# Design review: a nanobody against a Burkholderiales transcriptional regulator

Target, a transcriptional regulator from Burkholderiales (possibly one domain of it): MNEHPVEKAAALLGGYKALADRLGVSKSAVHQWKAEGRQVPPEHCPEIERLTLGAVRCEELNDKVDWAFVRRAGGQIPPCDEESVGGVPSPPK

Starting nanobody (VHH): QVQLVESGGGVVQTGDSLMLSCTVSGHSISNIPSGWFRQTPRKQREFVAAISGSGSSTIYGNSVKGRFTVSRDNAKNMVYLRMNSLKPEDTAVYFCAVALLIPLRSGRTVVEHYWGQGTQVTVSS

A model of the two together, with the target as the first chain:
């Protein structure tokens, strides 16, 4: 049931349309990310991680980016306006 | 404005069960994901569980899968975590969290995470 991380993210968010709408892409694009040899584009991975409260992680979505480096640079995920920050929830004060 | 309050923590023995509750005020959670995290004094916050707005889909961290169950009651604006077969390594402060979509004037939305103060769970060996 939870084999593909895109499927997990879509289910958690209420469906593929809900996921696609939040990312600003077509539903068909989201479906295509599940195709063999495909992965979620790096620019969308942080937003999916944030939308899912960290339940689906960037590392699951795309293995071409050194996410450990990205996370280490901030102790918080580095903010980048062009790509959403792929963060786990911030701790309370 | 938006506040989350966890309750139900305490000191229990290895093998016991415990149920945590999270009460959310200031915003409806009925169509947004909610989740639970935990943190030990060793500093690393760990994902525990998440549940979809309708409650139809759940995701668990590997260390708790099969032992913990996340649930919600949207009419009461509450989220729960039932913890079974507790182990000493489950000792932590447990936080509930929600991911709200905040509309901007531009028409875009941003995701904001809101957290509770946490509730301590201590599992004695």
């Amino acid at each position: 049931m939870n084999e593909h991380p895109v499927e997990k993210a879509a289910a958690l968010l209420g469906g593929y349309k809900a996921l696609a709408d939040r990312l600003g892409v077509s539903k068909s694009a989201v479906h295509q990310w599940k195709a063999e040899g495909r992965q979620v584009p790096p620019e969308h991975c942080p937003e999916i991680e944030r939308l899912t409260l960290g339940a689906v992680r960037c590392e699951e979505l795309n293995d071409k980016v050194d996410w450990a480096f990205v996370r280490r640079a901030g102790g918080q995920i580095p903010p980048c306006d062009e790509e959403s920050v792929g963060g786990v929830p911030s701790p309370p004060k | 404005q938006v506040q989350l309050v966890e309750s139900g923590g305490g000191v229990v023995q290895t093998g016991d069960s415990l149920m945590l509750s999270c009460t959310v005020s200031g915003h409806s959670i009925s169509n947004i994901p909610s989740g639970w995290f935990r943190q030990t004094p060793r500093k690393q916050r760990e994902f525990v569980a998440a549940i979809s707005g309708s409650g139809s889909s759940t995701i668990y961290g590997n260390s708790v899968k099969g032992r913990f169950t996340v649930s919600r009651d949207n009419a009461k604006n509450m989220v729960y975590l039932r913890m079974n077969s507790l182990k000493p390594e489950d000792t932590a402060v447990y936080f509930c969290a929600v991911a709200l979509l905040i509309p901007l004037r531009s028409g875009r939305t941003v995701v904001e995470h809101y957290w509770g103060q946490g509730t301590q769970v201590t599992v004695s060996s």

The site combines helical target residues, including Lys8, Ala11, Leu12 and Arg50 to Thr52, with the Leu53 to Ala55 loop and a proline-rich stretch around Pro89. At the start, the binder's CDR2 covers target Leu12, its CDR3 lies against target Arg50, Leu51 and Leu53, and its framework reaches target Leu53, Ala55 and Pro89 to Pro92.

All structures and outcomes are model predictions, and experiments might disagree. Numbering is sequential along each chain and follows no antibody scheme. Each step modifies the incumbent, the best design so far, and every replacement is in the binder.

## Step 1: p.Ile102Val/p.Thr109Ile/p.His113Asn

In CDR3, Ile102 and Thr109 have no stable target contact. His113 hydrogen-bonds to the backbone of target Arg50 and rests against target Arg50, Leu53 and Pro89. Predicted affinity improves after these replacements, and all three carry forward.

Asn113 keeps the hydrogen bond and packing with target Arg50, suggesting that a compact amide can do the ring's polar job. The Ile109 backbone hydrogen-bonds to target Arg22, and Val102 grazes target Val88. The binder shifts, adding contacts with target Leu13, Leu51 and Gly54, and no single replacement can be credited.

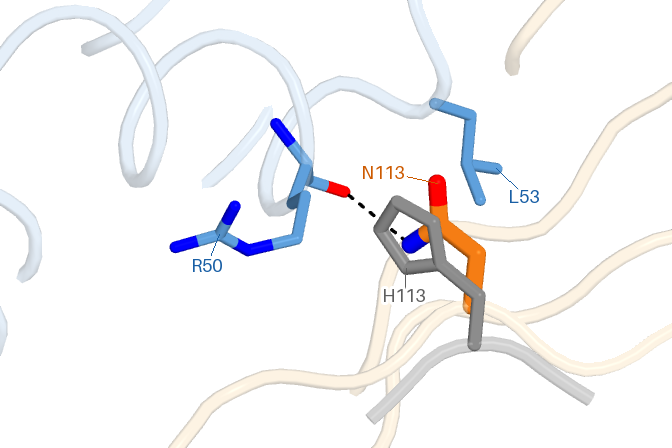
The p.His113Asn replacement (old side chain gray, new orange) beside target Arg50 and Leu53 (blue), with the old binder laid onto the new pose. These views use one predicted model apiece and draw its polar contacts as dashes; only those that persist from model to model count as bonds in the text.

## Step 2: p.Ala97Lys/p.Pro103Leu/p.Tyr114Ser

Within CDR3, Ala97 grazes target Leu53, Pro103 has no lasting contact, and Tyr114 rests on target Val88. When these replacements are modeled, the complex is greatly destabilized, so the incumbent stays.

Lys97 meets target Leu53, while Leu103 and Ser114 engage nothing consistently. Binder Val111 loses its backbone hydrogen bond to target Arg50. Placing a charge beside a leucine and removing aromatic packing are both plausible costs.

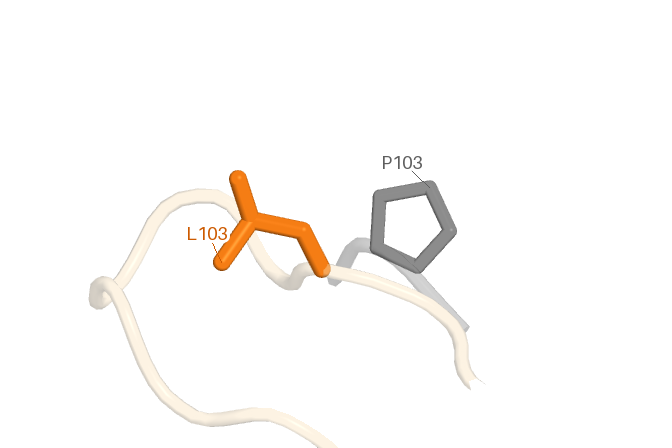
The p.Pro103Leu replacement, with the old binder laid onto the new pose and no target residue near enough to draw.

## Step 3: p.Val98Phe/p.Val111Gln/p.Tyr114Phe

CDR3 Val111 contacts target Glu47, Arg50 and Leu51, with a backbone hydrogen bond to that arginine. Val98 skims target Leu53, and Tyr114 lies on target Val88. The binder carrying these replacements is predicted to underperform the incumbent by a wide margin.

No reliable binding arrangement emerges, so contacts cannot explain the loss.

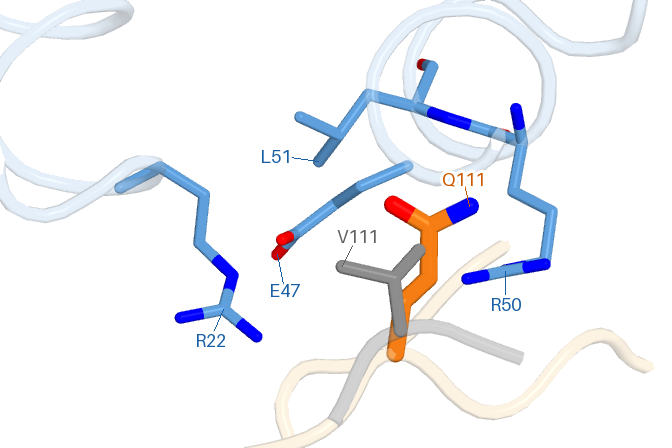
The p.Val111Gln replacement laid onto the earlier pose, near target Arg22, Glu47, Arg50 and Leu51.

## Step 4: p.Pro33Val

Pro33 in CDR1 sits against target Leu12 and Leu13. For this variant, we'd expect stronger binding than the incumbent's, and it becomes the new incumbent.

Val33 keeps target Leu12 and trades target Leu13 for Thr52 and Leu53. As the binder settles, its Ala97 also closes onto target Leu53. The branched hydrocarbon probably helps by bridging two nonpolar parts of the site, though release from proline's backbone restriction may contribute.

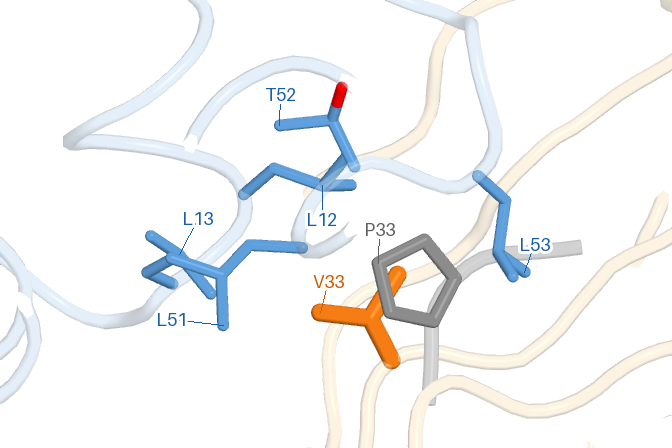
The p.Pro33Val replacement among target Leu12, Leu13, Leu51, Thr52 and Leu53.

## Step 5: p.Val33Ala/p.Ile109Thr/p.Glu112Lys

Val33 spans target Leu12, Thr52 and Leu53, while CDR3 Ile109 and Glu112 have no stable contact in this incumbent. These replacements weaken predicted binding and are dropped.

Ala33 reaches only target Leu12, and Thr109 and Lys112 remain unengaged. Binder Ala97 and Asn113 also slip off target Leu53. A methyl group seems too short for the bridge, although its effect is not isolated.

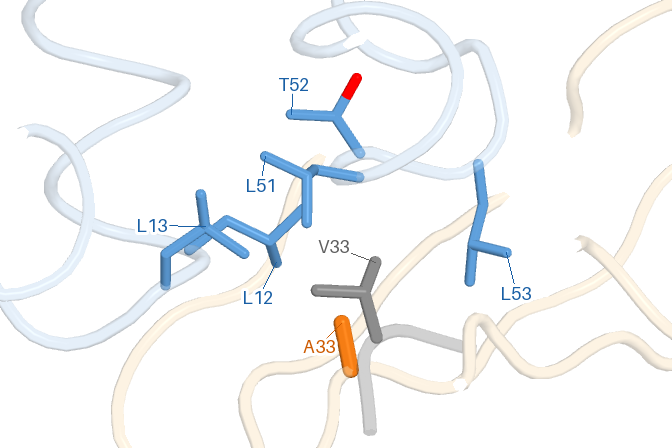
The p.Val33Ala replacement among target Leu12, Leu13, Leu51, Thr52 and Leu53.

## Step 6: p.Ser34Trp

Ser34 in CDR1 only brushes target Leu53. Computed affinity after this replacement is sharply reduced, and serine stays.

Trp34 still only brushes that leucine. The binder moves, gaining a salt bridge from Arg108 to target Asp81 but separating its Phe47 from target Gly54. The indole probably disturbs the fit while adding little packing of its own.

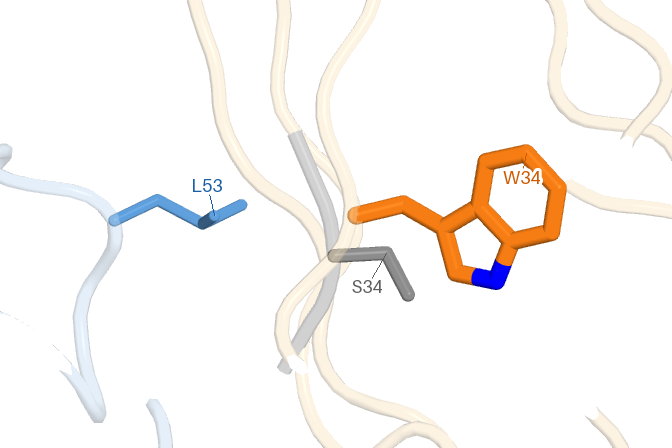
The p.Ser34Trp replacement beside target Leu53.

## Step 7: p.Gly53Tyr/p.Ile59Asn/p.Tyr114Leu

In CDR2, Gly53 grazes target Leu12, and Ile59 contacts target Lys8, Leu12 and Ala55. CDR3 Tyr114 now rests on target Pro89. Modeling these replacements destabilizes the complex, and none is kept.

Binder Tyr53 merely skims target Leu12 to Gly14, and Leu114 loses contact. Asn59 retains the same neighbors, but its amide may suit this largely nonpolar patch less well than isoleucine. These effects cannot be separated.

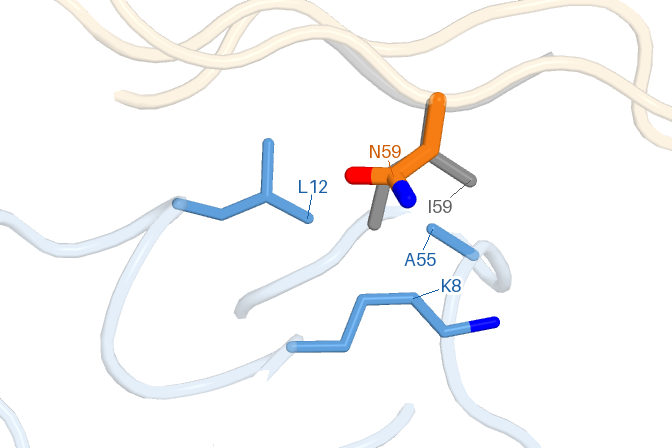
The p.Ile59Asn replacement beside target Lys8, Leu12 and Ala55.

## Step 8: p.Val111Pro

CDR3 Val111 lies against target Arg50 and Leu51. The binder carrying proline roughly matches the incumbent in predicted binding, so valine stays.

Pro111 keeps both contacts and adds target Glu47. Either compact, nonpolar side chain appears adequate here.

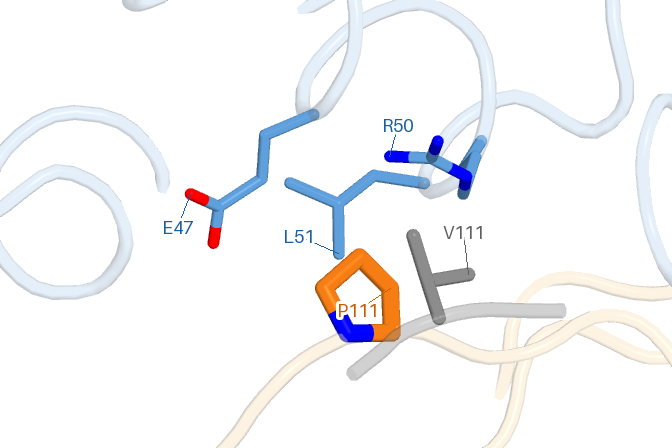
The p.Val111Pro replacement beside target Glu47, Arg50 and Leu51.

## Step 9: p.Val111Arg

The same valine, resting on target Arg50 and Leu51, now becomes long and positively charged. We'd expect this variant to bind more weakly than the incumbent, which is retained.

Arg111 forms a salt bridge with target Glu47, and the binder gains backbone hydrogen bonds to target Arg50. However, Arg111 leaves target Leu51 and sits against the like-charged target Arg50. Lost hydrophobic packing and the cost of shedding water may outweigh the new polar bonds.

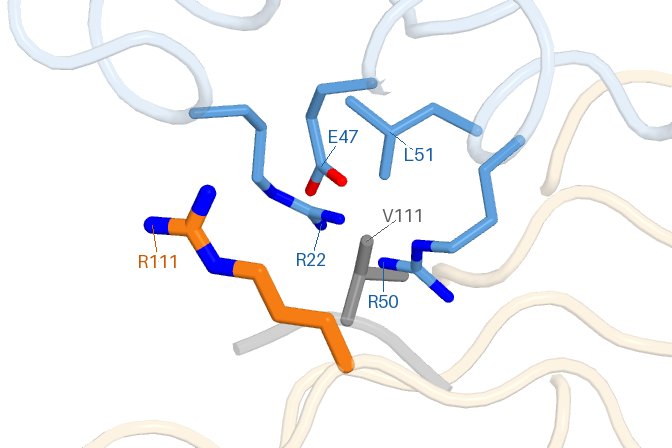
The p.Val111Arg replacement near target Arg22, Glu47, Arg50 and Leu51.

## Step 10: p.Ala50Leu

Ala50 in CDR2 touches target Leu12. The replacement greatly weakens predicted binding and is dropped.

Binder Leu50 reaches target Leu12, Leu53 and Ala55, but contacts elsewhere with target Ala11, Thr52 and Gly54 are lost. Although leucine suits the surface chemically, its bulk probably pushes neighboring residues out of place.

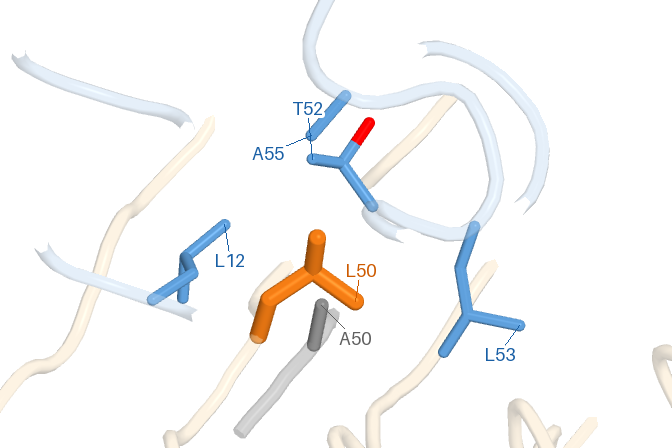
The p.Ala50Leu replacement among target Leu12, Thr52, Leu53 and Ala55.

## Step 11: p.Ser52Trp

Ser52 in CDR2 also lies against target Leu12. Predicted affinity after this replacement falls steeply, leaving the incumbent in place.

The variant has no dependable modeled complex. There may be no room for an indole so close to the target helix, but that remains an inference.

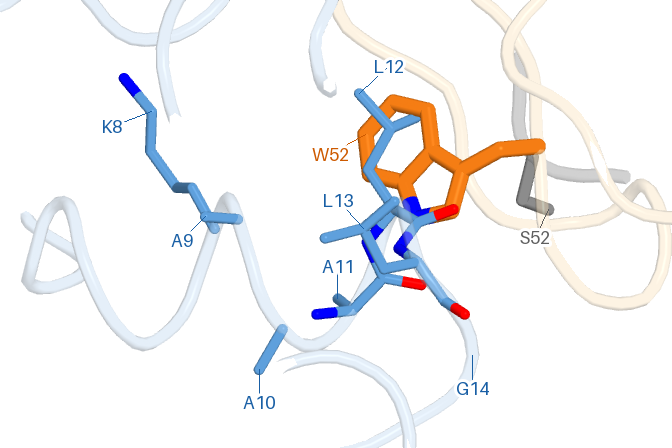
The p.Ser52Trp replacement laid onto the earlier pose, beside target Lys8 through Gly14.

## Step 12: p.Gly35Val

Gly35 in CDR1 makes glancing contact with target Leu53. When valine is modeled here, the complex is strongly destabilized, so glycine stays.

Val35 presses against target Leu53, while binder Val33 loses target Thr52 and Leu53. The added side chain apparently takes up space the target loop needs, breaking the existing bridge.

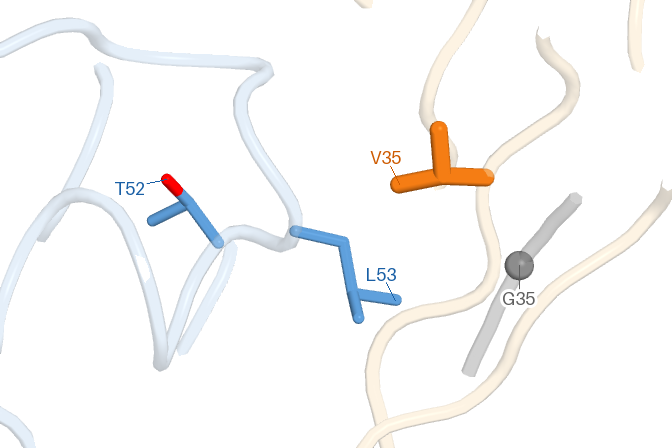
The p.Gly35Val replacement beside target Thr52 and Leu53.

## Step 13: p.Ala97Trp/p.Val98Met/p.Tyr114His

In CDR3, Ala97 rests on target Leu53, Val98 grazes it, and Tyr114 meets target Pro89. With these replacements, the binder is predicted to fall far short of the incumbent.

Its placement is too uncertain to assign contacts. Crowding of target Leu53 by Trp97 is plausible, but the accompanying replacements may also matter.

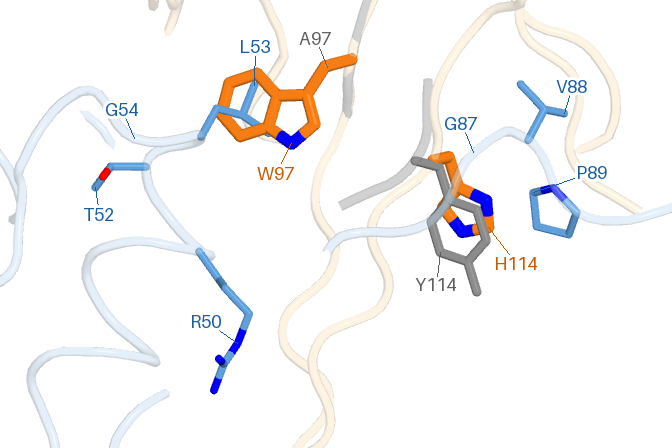
The p.Ala97Trp/p.Tyr114His replacements laid onto the earlier pose, near target Arg50, Leu53, Val88 and Pro89.

## Step 14: p.Ser57Leu/p.Asn113Ser/p.Tyr114Arg

CDR2 Ser57 touches target Ala11. In CDR3, Asn113 hydrogen-bonds to the target Arg50 backbone and contacts target Arg50 and Leu53, while Tyr114 covers target Pro89. We'd expect much weaker binding than the incumbent's, and the variant is dropped.

Leu57 reaches target Ala11 and Leu12, but binder Ala50 loses the latter. Ser113 lacks the hydrogen bond, and Arg114 only skims target Pro92. The loosened CDR3 is a likely, though unisolated, cause.

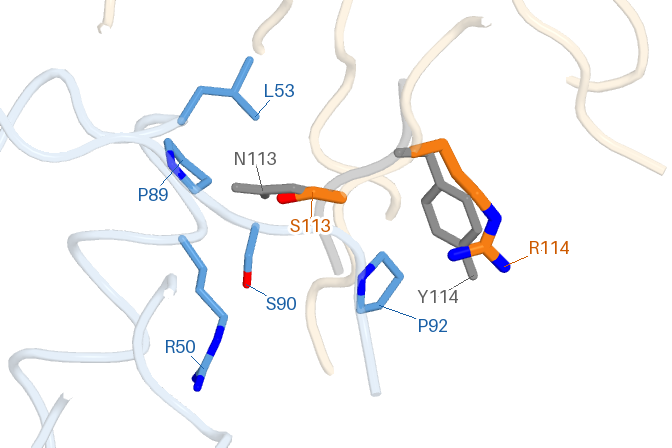
The p.Asn113Ser/p.Tyr114Arg replacements near target Arg50, Leu53, Pro89 and Pro92, with the old binder laid onto the new pose.

## Step 15: p.Ser57Asp

Ser57, against target Ala11, now changes alone. The replacement leaves predicted binding about as it is and is not adopted.

Asp57 keeps the same contact. The position probably has enough exposure to water to accommodate a charge.

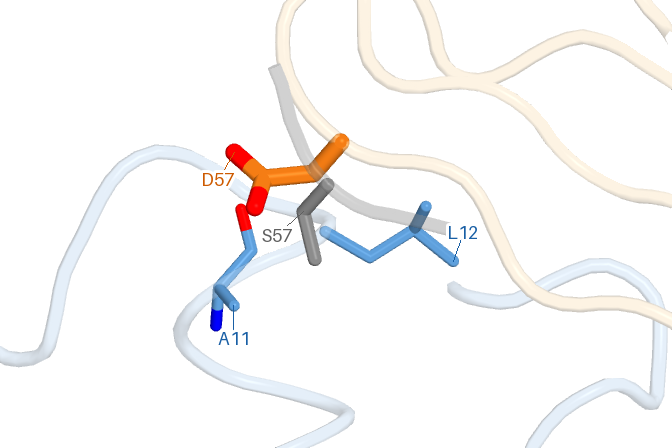
The p.Ser57Asp replacement beside target Ala11 and Leu12.

## Step 16: p.Ala99Gly

Ala99 in CDR3 contacts target Leu51 and Leu53. Computed affinity after this replacement is essentially unchanged, and alanine stays.

Gly99 only grazes target Leu53, but the shifted binder picks up contacts with target Leu13, Val85 and Val88. These may offset the lost packing.

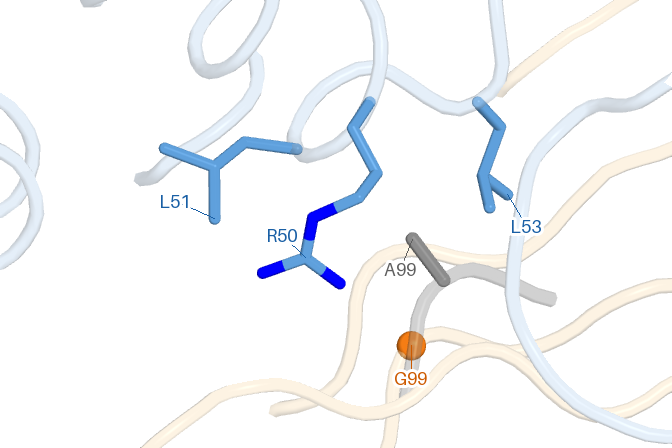
The p.Ala99Gly replacement beside target Arg50, Leu51 and Leu53.

## Step 17: p.Val33Thr/p.Gly35Tyr/p.Ser57Glu

Val33 bridges target Leu12, Thr52 and Leu53, Gly35 brushes target Leu53, and Ser57 touches target Ala11. When these replacements are modeled, the complex is severely destabilized, and the incumbent stands.

No trustworthy arrangement is available to inspect. Bulk at position 35 is a reasonable suspect given p.Gly35Val, though the Thr33 hydroxyl could also be costly among the target's leucines.

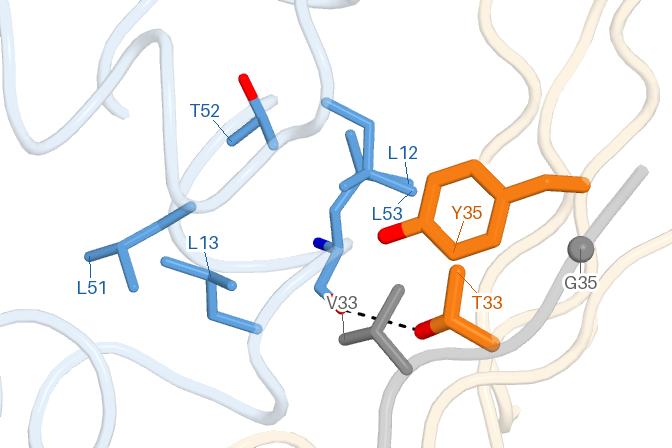
The p.Val33Thr/p.Gly35Tyr replacements laid onto the earlier pose, among target Leu12, Leu13, Leu51, Thr52 and Leu53.

## Final design: p.Pro33Val/p.Ile102Val/p.Thr109Ile/p.His113Asn

The best design overall combines steps 1 and 4: QVQLVESGGGVVQTGDSLMLSCTVSGHSISNIVSGWFRQTPRKQREFVAAISGSGSSTIYGNSVKGRFTVSRDNAKNMVYLRMNSLKPEDTAVYFCAVALLVPLRSGRIVVENYWGQGTQVTVSS

It is predicted to bind far better than the starting nanobody, and its interface is modeled with confidence.

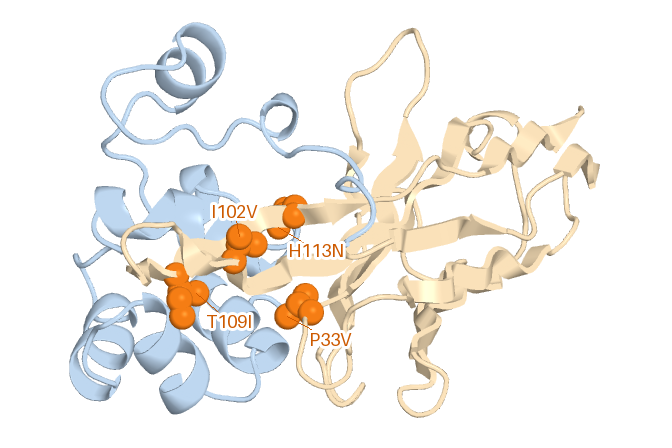
The final complex, with the target pale blue, the binder pale orange and side chains that differ from the start as orange spheres.

## What this target wants from a binder

The predictions favor a close fit of compact side chains around target Leu12 and Leu53. Binder Val33 bridges the two and is the only gain traced to a single replacement. Small Ala50 and Ser52 in CDR2, together with nonpolar Ile59, cover target Leu12, while CDR3 Ala97 and Ala99 meet target Leu53. Framework Phe47 covers target Gly54 and Ala55, and framework Arg45 hydrogen-bonds to the backbone of target Glu82.

Near target Arg50, the models favor valine or proline at binder position 111 and a side chain at 113, such as asparagine, that can hydrogen-bond to the target backbone. Tyr114 against target Pro89 seems worth keeping, though it is never replaced alone. Aspartate at binder position 57 and glycine at 99 are tolerated without predicted gain.

The predictions argue against added bulk at binder positions 34, 35, 50 and 52, less certainly at 97, and against arginine at 111. On this surface, a new contact or salt bridge seems a poor trade when it displaces existing nonpolar packing.